# Minibinder replacements against a Chitinophaga YCII-related domain-containing protein

Target sequence: MKHLLIALLLFAGTAKNTQHMKAFVVLVKVPLTYTTEQAKAVNPQWEKAIADWKASGHYITSFAYPGESKVIAQQAETKNPAHPEDSNVTTQQATIENLKQVSSILLRAENIDEATILAQSCPILKYGGSVEIREIPKGEPAIFPPLQ

Starting binder: EPFLTREQMAEQYRQEREVIQYFKNLVAEAESDGDEEALAELKEDLAHFQEIFRSFLRYVEAVQ

The two are predicted to dock like this:
Amino acid sequence: MKHLLIALLLFAGTAKNTQHMKAFVVLVKVPLTYTTEQAKAVNPQWEKAIADWKASGHYITSFAYPGESKVIAQQAETKNPAHPEDSNVTTQQATIENLKQVSSILLRAENIDEATILAQSCPILKYGGSVEIREIPKGEPAIFPPLQ
Amino acid sequence: EPFLTREQMAEQYRQEREVIQYFKNLVAEAESDGDEEALAELKEDLAHFQEIFRSFLRYVEAVQ
């Protein structure tokens, strides 16, 4: 049974896998108050999200940003607990300026609605983070190799 | 305390360069096609990943 299914799935799977997928950038941001300890606490959830994206064929690559320049880890440790003024909600525009980018993810999906559903697996969304999903114009995800 | 090991830093360096080249190729394609809307979006994406790469290089310098 399994050897027959493998042969049939190869031919049928090839037909499904030739659907025109598109490539997307997912920009992952978190509040400036987000600590290294909080980031470590969600690592298992990140590992699960990435494993799920790989298993479903949606994952291209992702980058985690340990920090900007030689002080980014320093900013995460010293700025977050010492900046109650930056955590204030005095203006809505300060909320945008109070986010830091911690990851960029490249995904393949049929459309932006599917990419958006996939991006909801990002664990930082539960911790006040945000994701921005953008289609890559002229992107050819079948040509863009996995960057393992 | 480094966030990445030496091996992880070397791999991310290679991957980030490949992503930058991917976007450079798409910019060149959009230029050749005269697709001004795609070109503007792709230039923004390229600039983003170039800034990511600069930030990554600053991290590598800081932890060595």

All structures and binding effects here are computed rather than measured, and may be mistaken.

## Along the binder's two helices

The first mutant combines E1D, L42A, I52T and R58V. Binder Glu1 grazes target Lys40, while Leu42, Ile52 and Arg58 meet target Pro137, Tyr65 and Glu68, respectively. Against the current lead, the starting binder, this mutant is predicted to bind far more weakly. It has no reliable pose, so no single replacement can be blamed.

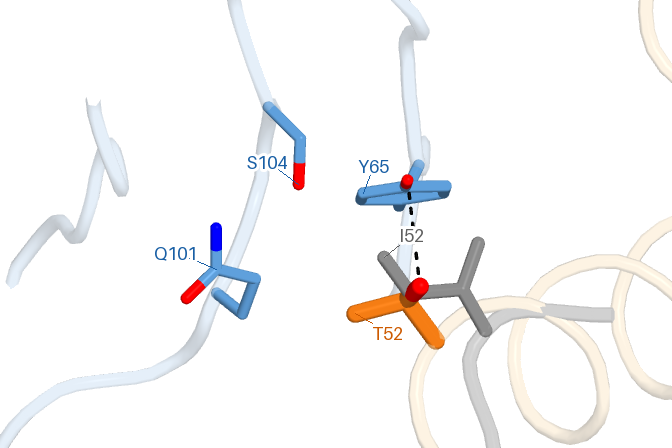
I52T near target Tyr65, Gln101 and Ser104, with the old side chain gray, the new one orange and target residues blue. The close-ups each come from a single predicted structure, whose polar contacts are dashed; a bond that most other predictions lack is treated as absent in the text.

E16M changes a helix 1 glutamate lying against target Phe63. Relative to the current lead, it seems to leave predicted complex formation essentially unaffected. Methionine keeps the contact, suggesting that the ring needs no charge here.

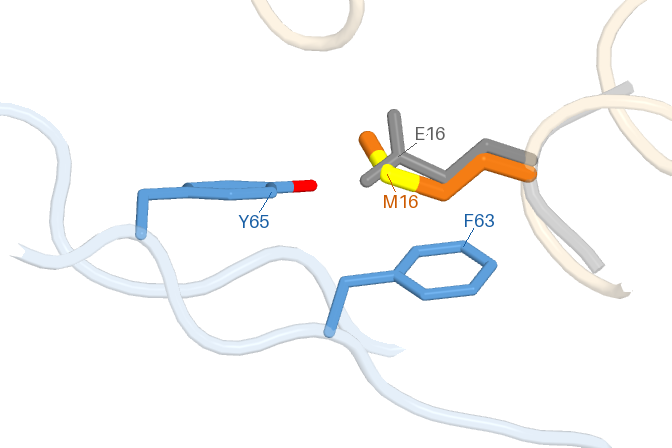
E16M beside target Phe63 and Tyr65.

Next come L42I, H48N, R58Y and Y59L. Binder His48 touches target Leu27 and hydrogen-bonds to Gln101 and Ser104; Leu42, Arg58 and Tyr59 meet target Pro137, Glu68 and Pro66. Given these replacements, the binder is expected to bind far worse. No dependable pose emerges to explain why.

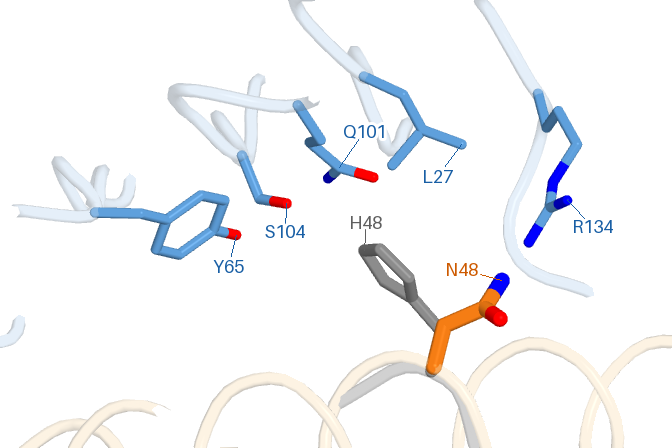
H48N, overlaid on the earlier design's pose, with target Leu27, Gln101 and Ser104.

Another mutant carries L4M, E18K, D45L and S55Q. Binder Asp45 forms a salt bridge with target Arg134, Ser55 skims target Glu68, and Leu4 and Glu18 have no lasting partners. In the prediction, it outperforms the current lead and takes its place, carrying all four replacements forward. Leu45 now rests against Arg134, Met4 and Lys18 brush target Ala64 and Pro145, and Gln55 makes no stable contact. The bridge from binder Arg58 to Glu68 disappears. Added nonpolar contact at 45 may help, but this mutant cannot apportion credit.

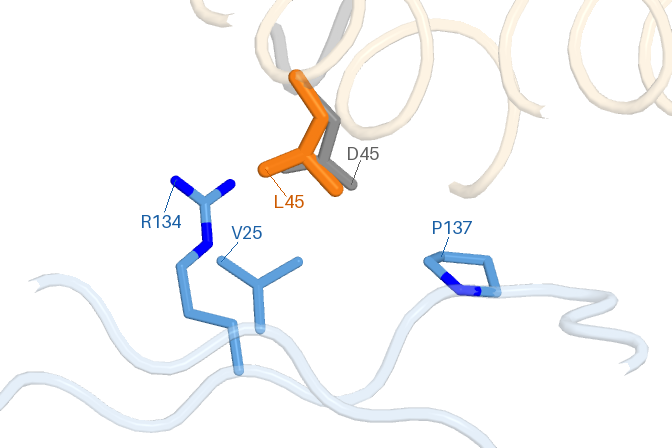
D45L among target Val25, Arg134 and Pro137.

## Around target Pro66

Y59V shrinks a helix 2 residue resting on target Pro66. Mutant and current lead are predicted to bind about equally. Valine still reaches the proline, so the aromatic ring appears dispensable.

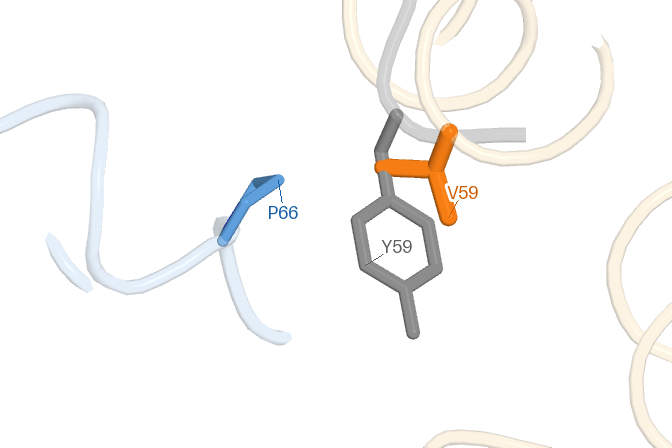
Y59V next to target Pro66.

F3Y adds a hydroxyl to a binder loop residue touching target Ala64 and Pro66. Modelled complex formation seems about the same as for the current lead. Tyrosine keeps only Pro66, suggesting that the Ala64 contact contributes little.

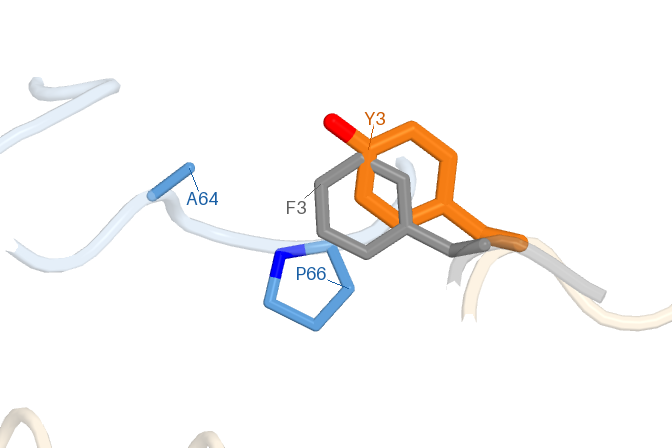
F3Y with target Ala64 and Pro66.

## Target Pro137 and the flanks of the site

L42F enlarges the binder leucine that sits against target Pro137. With it, the binder is predicted to bind far worse than the current lead. Phenylalanine touches Pro137 and target Lys138, but binder Leu26, Glu29 and Ala30 all lose Lys138. The ring probably crowds the lysine away from helix 1.

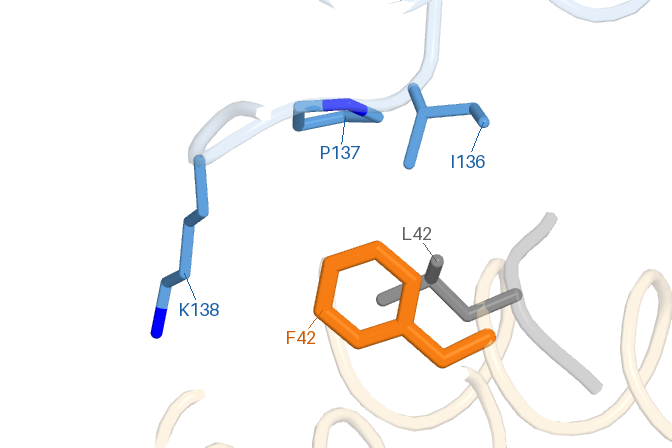
L42F against target Ile136, Pro137 and Lys138.

L42V puts a smaller side chain at the same Pro137 contact. This mutant performs like the current lead in the prediction. Valine retains Pro137, and binder Asp33 settles against target Lys138. A compact aliphatic group apparently suffices.

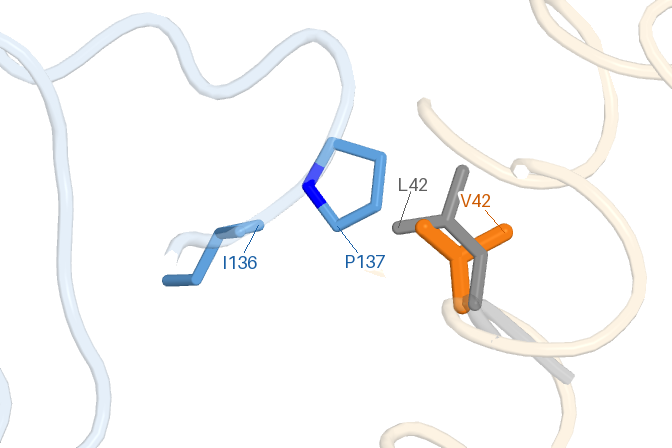
L42V beside target Ile136 and Pro137.

M4L restores the binder's original leucine where methionine grazes target Ala64. Mutant versus current lead: computed binding is about the same. Leucine makes no lasting contact, so Met4 is unlikely to explain the earlier gain.

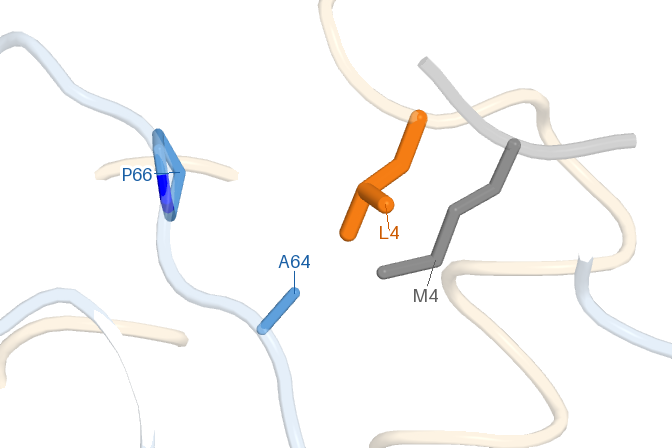
M4L near target Ala64 and Pro66.

Y22F, F23L, E41D and E44D come together. Binder Tyr22 touches target Ile136 and Phe144 and hydrogen-bonds to the Glu140 backbone, while binder Phe23 also meets Ile136. Both glutamates pair with target Arg134, and Glu41 touches Pro137 too. Predicted complex formation seems unaffected relative to the current lead. Phe22 loses the hydrogen bond and lies against target Ile143 and Phe144; Leu23 only skims Ile136. Asp41 keeps just Pro137, and Asp44 keeps its bridge. Binder Leu45 gains Ile136, perhaps offsetting the losses.

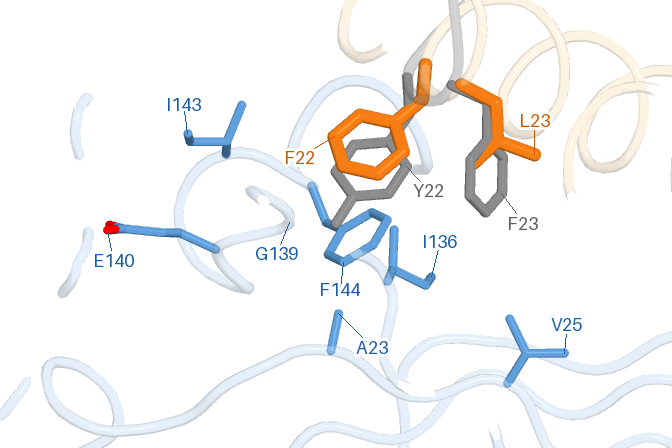
Y22F and F23L with target Ile136, Glu140, Ile143 and Phe144.

The next mutant has V19K, L26N, E29N and Y59L. Binder Val19 nestles among target Phe63, Leu106 and Phe144; Leu26 and Glu29 flank target Lys138, and Tyr59 meets Pro66. So altered, the binder is expected to bind far worse than the current lead. Lys19 only brushes target Thr61 and Phe63, and binder Gln15 and Phe49 lose Phe63. Asn29 leaves Lys138, while Asn26 and Leu59 keep their partners. A charge in a hydrophobic patch is a plausible cause, though it is not tested alone.

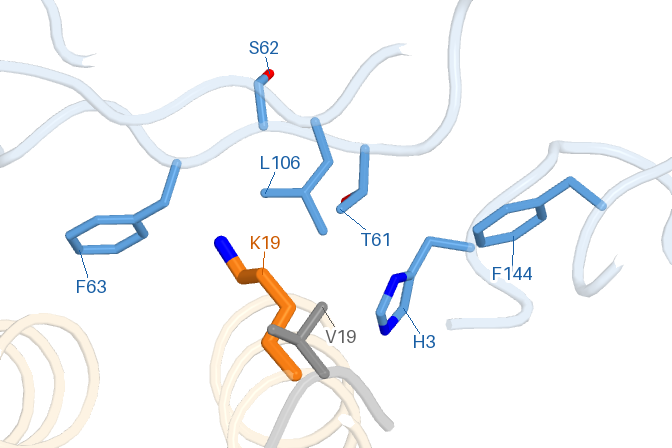
V19K among target Thr61, Phe63, Leu106 and Phe144.

## Facing the target's strands

L45E puts an acid back where binder Leu45 lies against target Arg134. The mutant underperforms the current lead in the prediction. Glu45 forms a salt bridge with Arg134, but binder Glu44 loses its own, and His48 loses target Leu27. The acids may compete for one arginine, which would also fit the improvement when Asp45 was replaced.

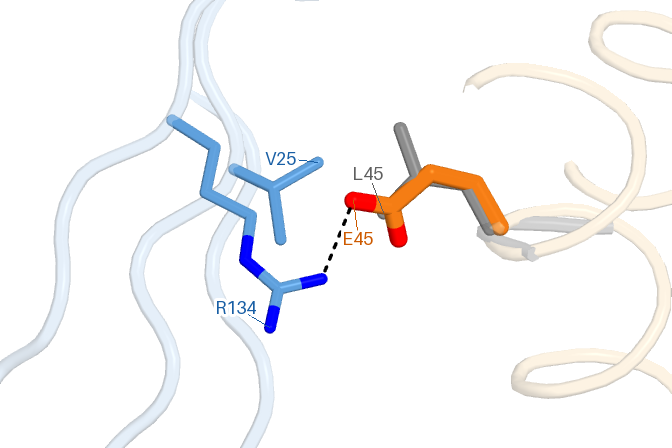
L45E with target Val25 and Arg134.

I52G removes the binder side chain that leans on target Tyr65. The mutant is predicted to bind more tightly and becomes the current lead. Gly52 only grazes Tyr65 and target Gln101. However, binder His48 gains side-chain packing with Gln101, Met4 reaches target Pro66, and the Glu1 backbone hydrogen-bonds to target Lys40. Glycine usually destabilizes helices, but here the freed space may let the binder seat better.

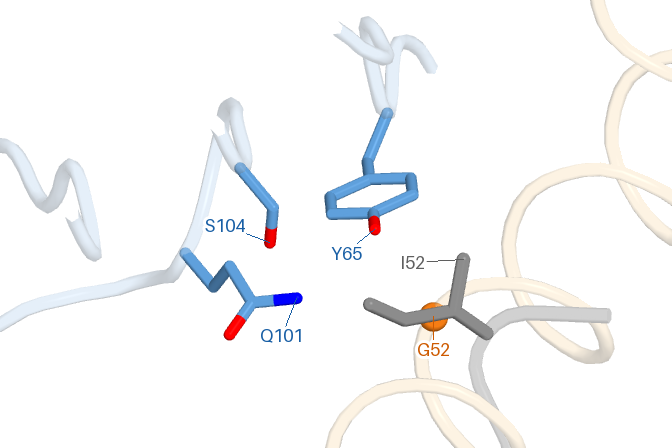
I52G facing target Tyr65, Gln101 and Ser104.

Q12V changes a binder glutamine that lies on target Phe63 and hydrogen-bonds to the Ala64 backbone. Relative to the current lead, it seems to strongly disfavor modelled complex formation. Val12 scarcely reaches Phe63, binder Glu1 loses target Lys40, and binder Phe49 loses target Leu106. Short and unable to supply that hydrogen bond, valine probably leaves helix 1 poorly anchored.

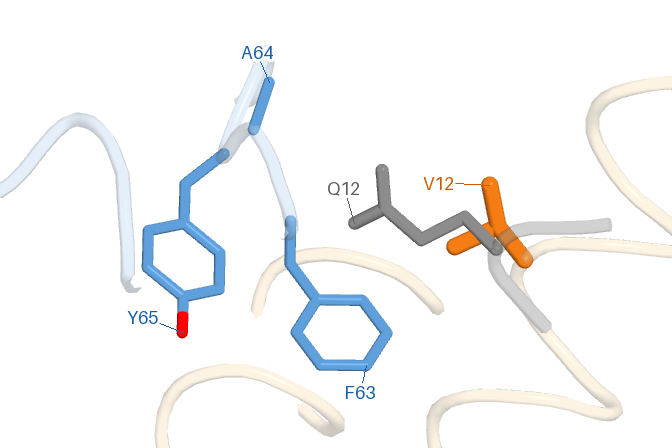
Q12V beside target Phe63, Ala64 and Tyr65.

E16Q neutralizes the binder glutamate against target Phe63. With it, the binder is expected to bind much as the current lead does. Glutamine keeps the contact, as methionine did, again suggesting that charge is unimportant here.

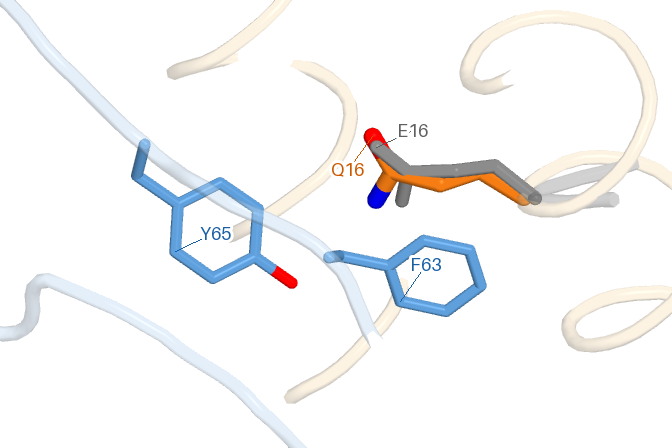
E16Q near target Phe63 and Tyr65.

E16F, E44W, H48Y and F49V form one mutant. Binder Glu16 touches target Phe63, Glu44 pairs with Arg134, and His48 meets Leu27 and hydrogen-bonds to Gln101 and Ser104. Binder Phe49 contacts target Val25, Phe63, Ser104 and Leu106. In the prediction, the mutant falls below the current lead. Phe16 adds target Tyr65, and Trp44 trades the salt bridge for packing against Leu27 and Arg134. Tyr48 loses the Ser104 bond, and Val49 has no stable partner. Vacating the Phe49 site may outweigh the new aromatic contacts, though the effects cannot be separated.

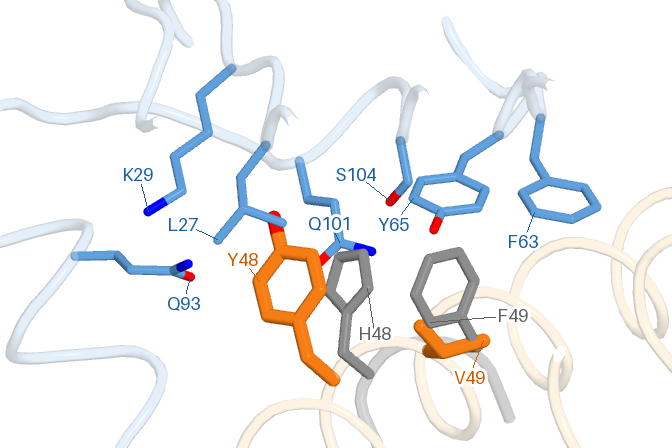
H48Y and F49V with target Leu27, Phe63, Gln101 and Ser104.

## What the target asks of a binder

The best design carries L4M, E18K, D45L, I52G and S55Q. It is predicted to bind far better than the start, with a confidently modelled interface.

Final sequence: EPFMTREQMAEQYRQERKVIQYFKNLVAEAESDGDEEALAELKELLAHFQEGFRQFLRYVEAVQ

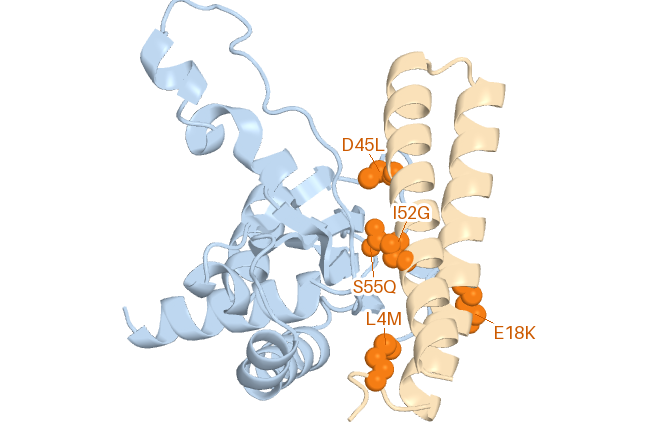
The final complex, with the target pale blue, the binder pale orange and side chains that differ from the start as orange spheres.

The predictions favor glutamine at binder position 12, bonding to the target's Ala64 backbone. They favor leucine at 45, which ends up against target Val25, and glycine over isoleucine at 52, opposite target Tyr65. Position 42 suits leucine or valine, leaving room for target Lys138 among binder Leu26, Glu29, Ala30, Asp33 and Asp35.

Hydrophobic Val19 and Phe49, over target Phe63 and Leu106, look worth keeping, as does hydrogen-bonding His48, although these were changed only in combinations. Binder positions 3, 4, 16 and 59 tolerate the single replacements tried. The predictions argue against valine at 12, a bulky ring at 42, an acid at 45 and, less certainly, a charge at 19 or a small side chain at 49.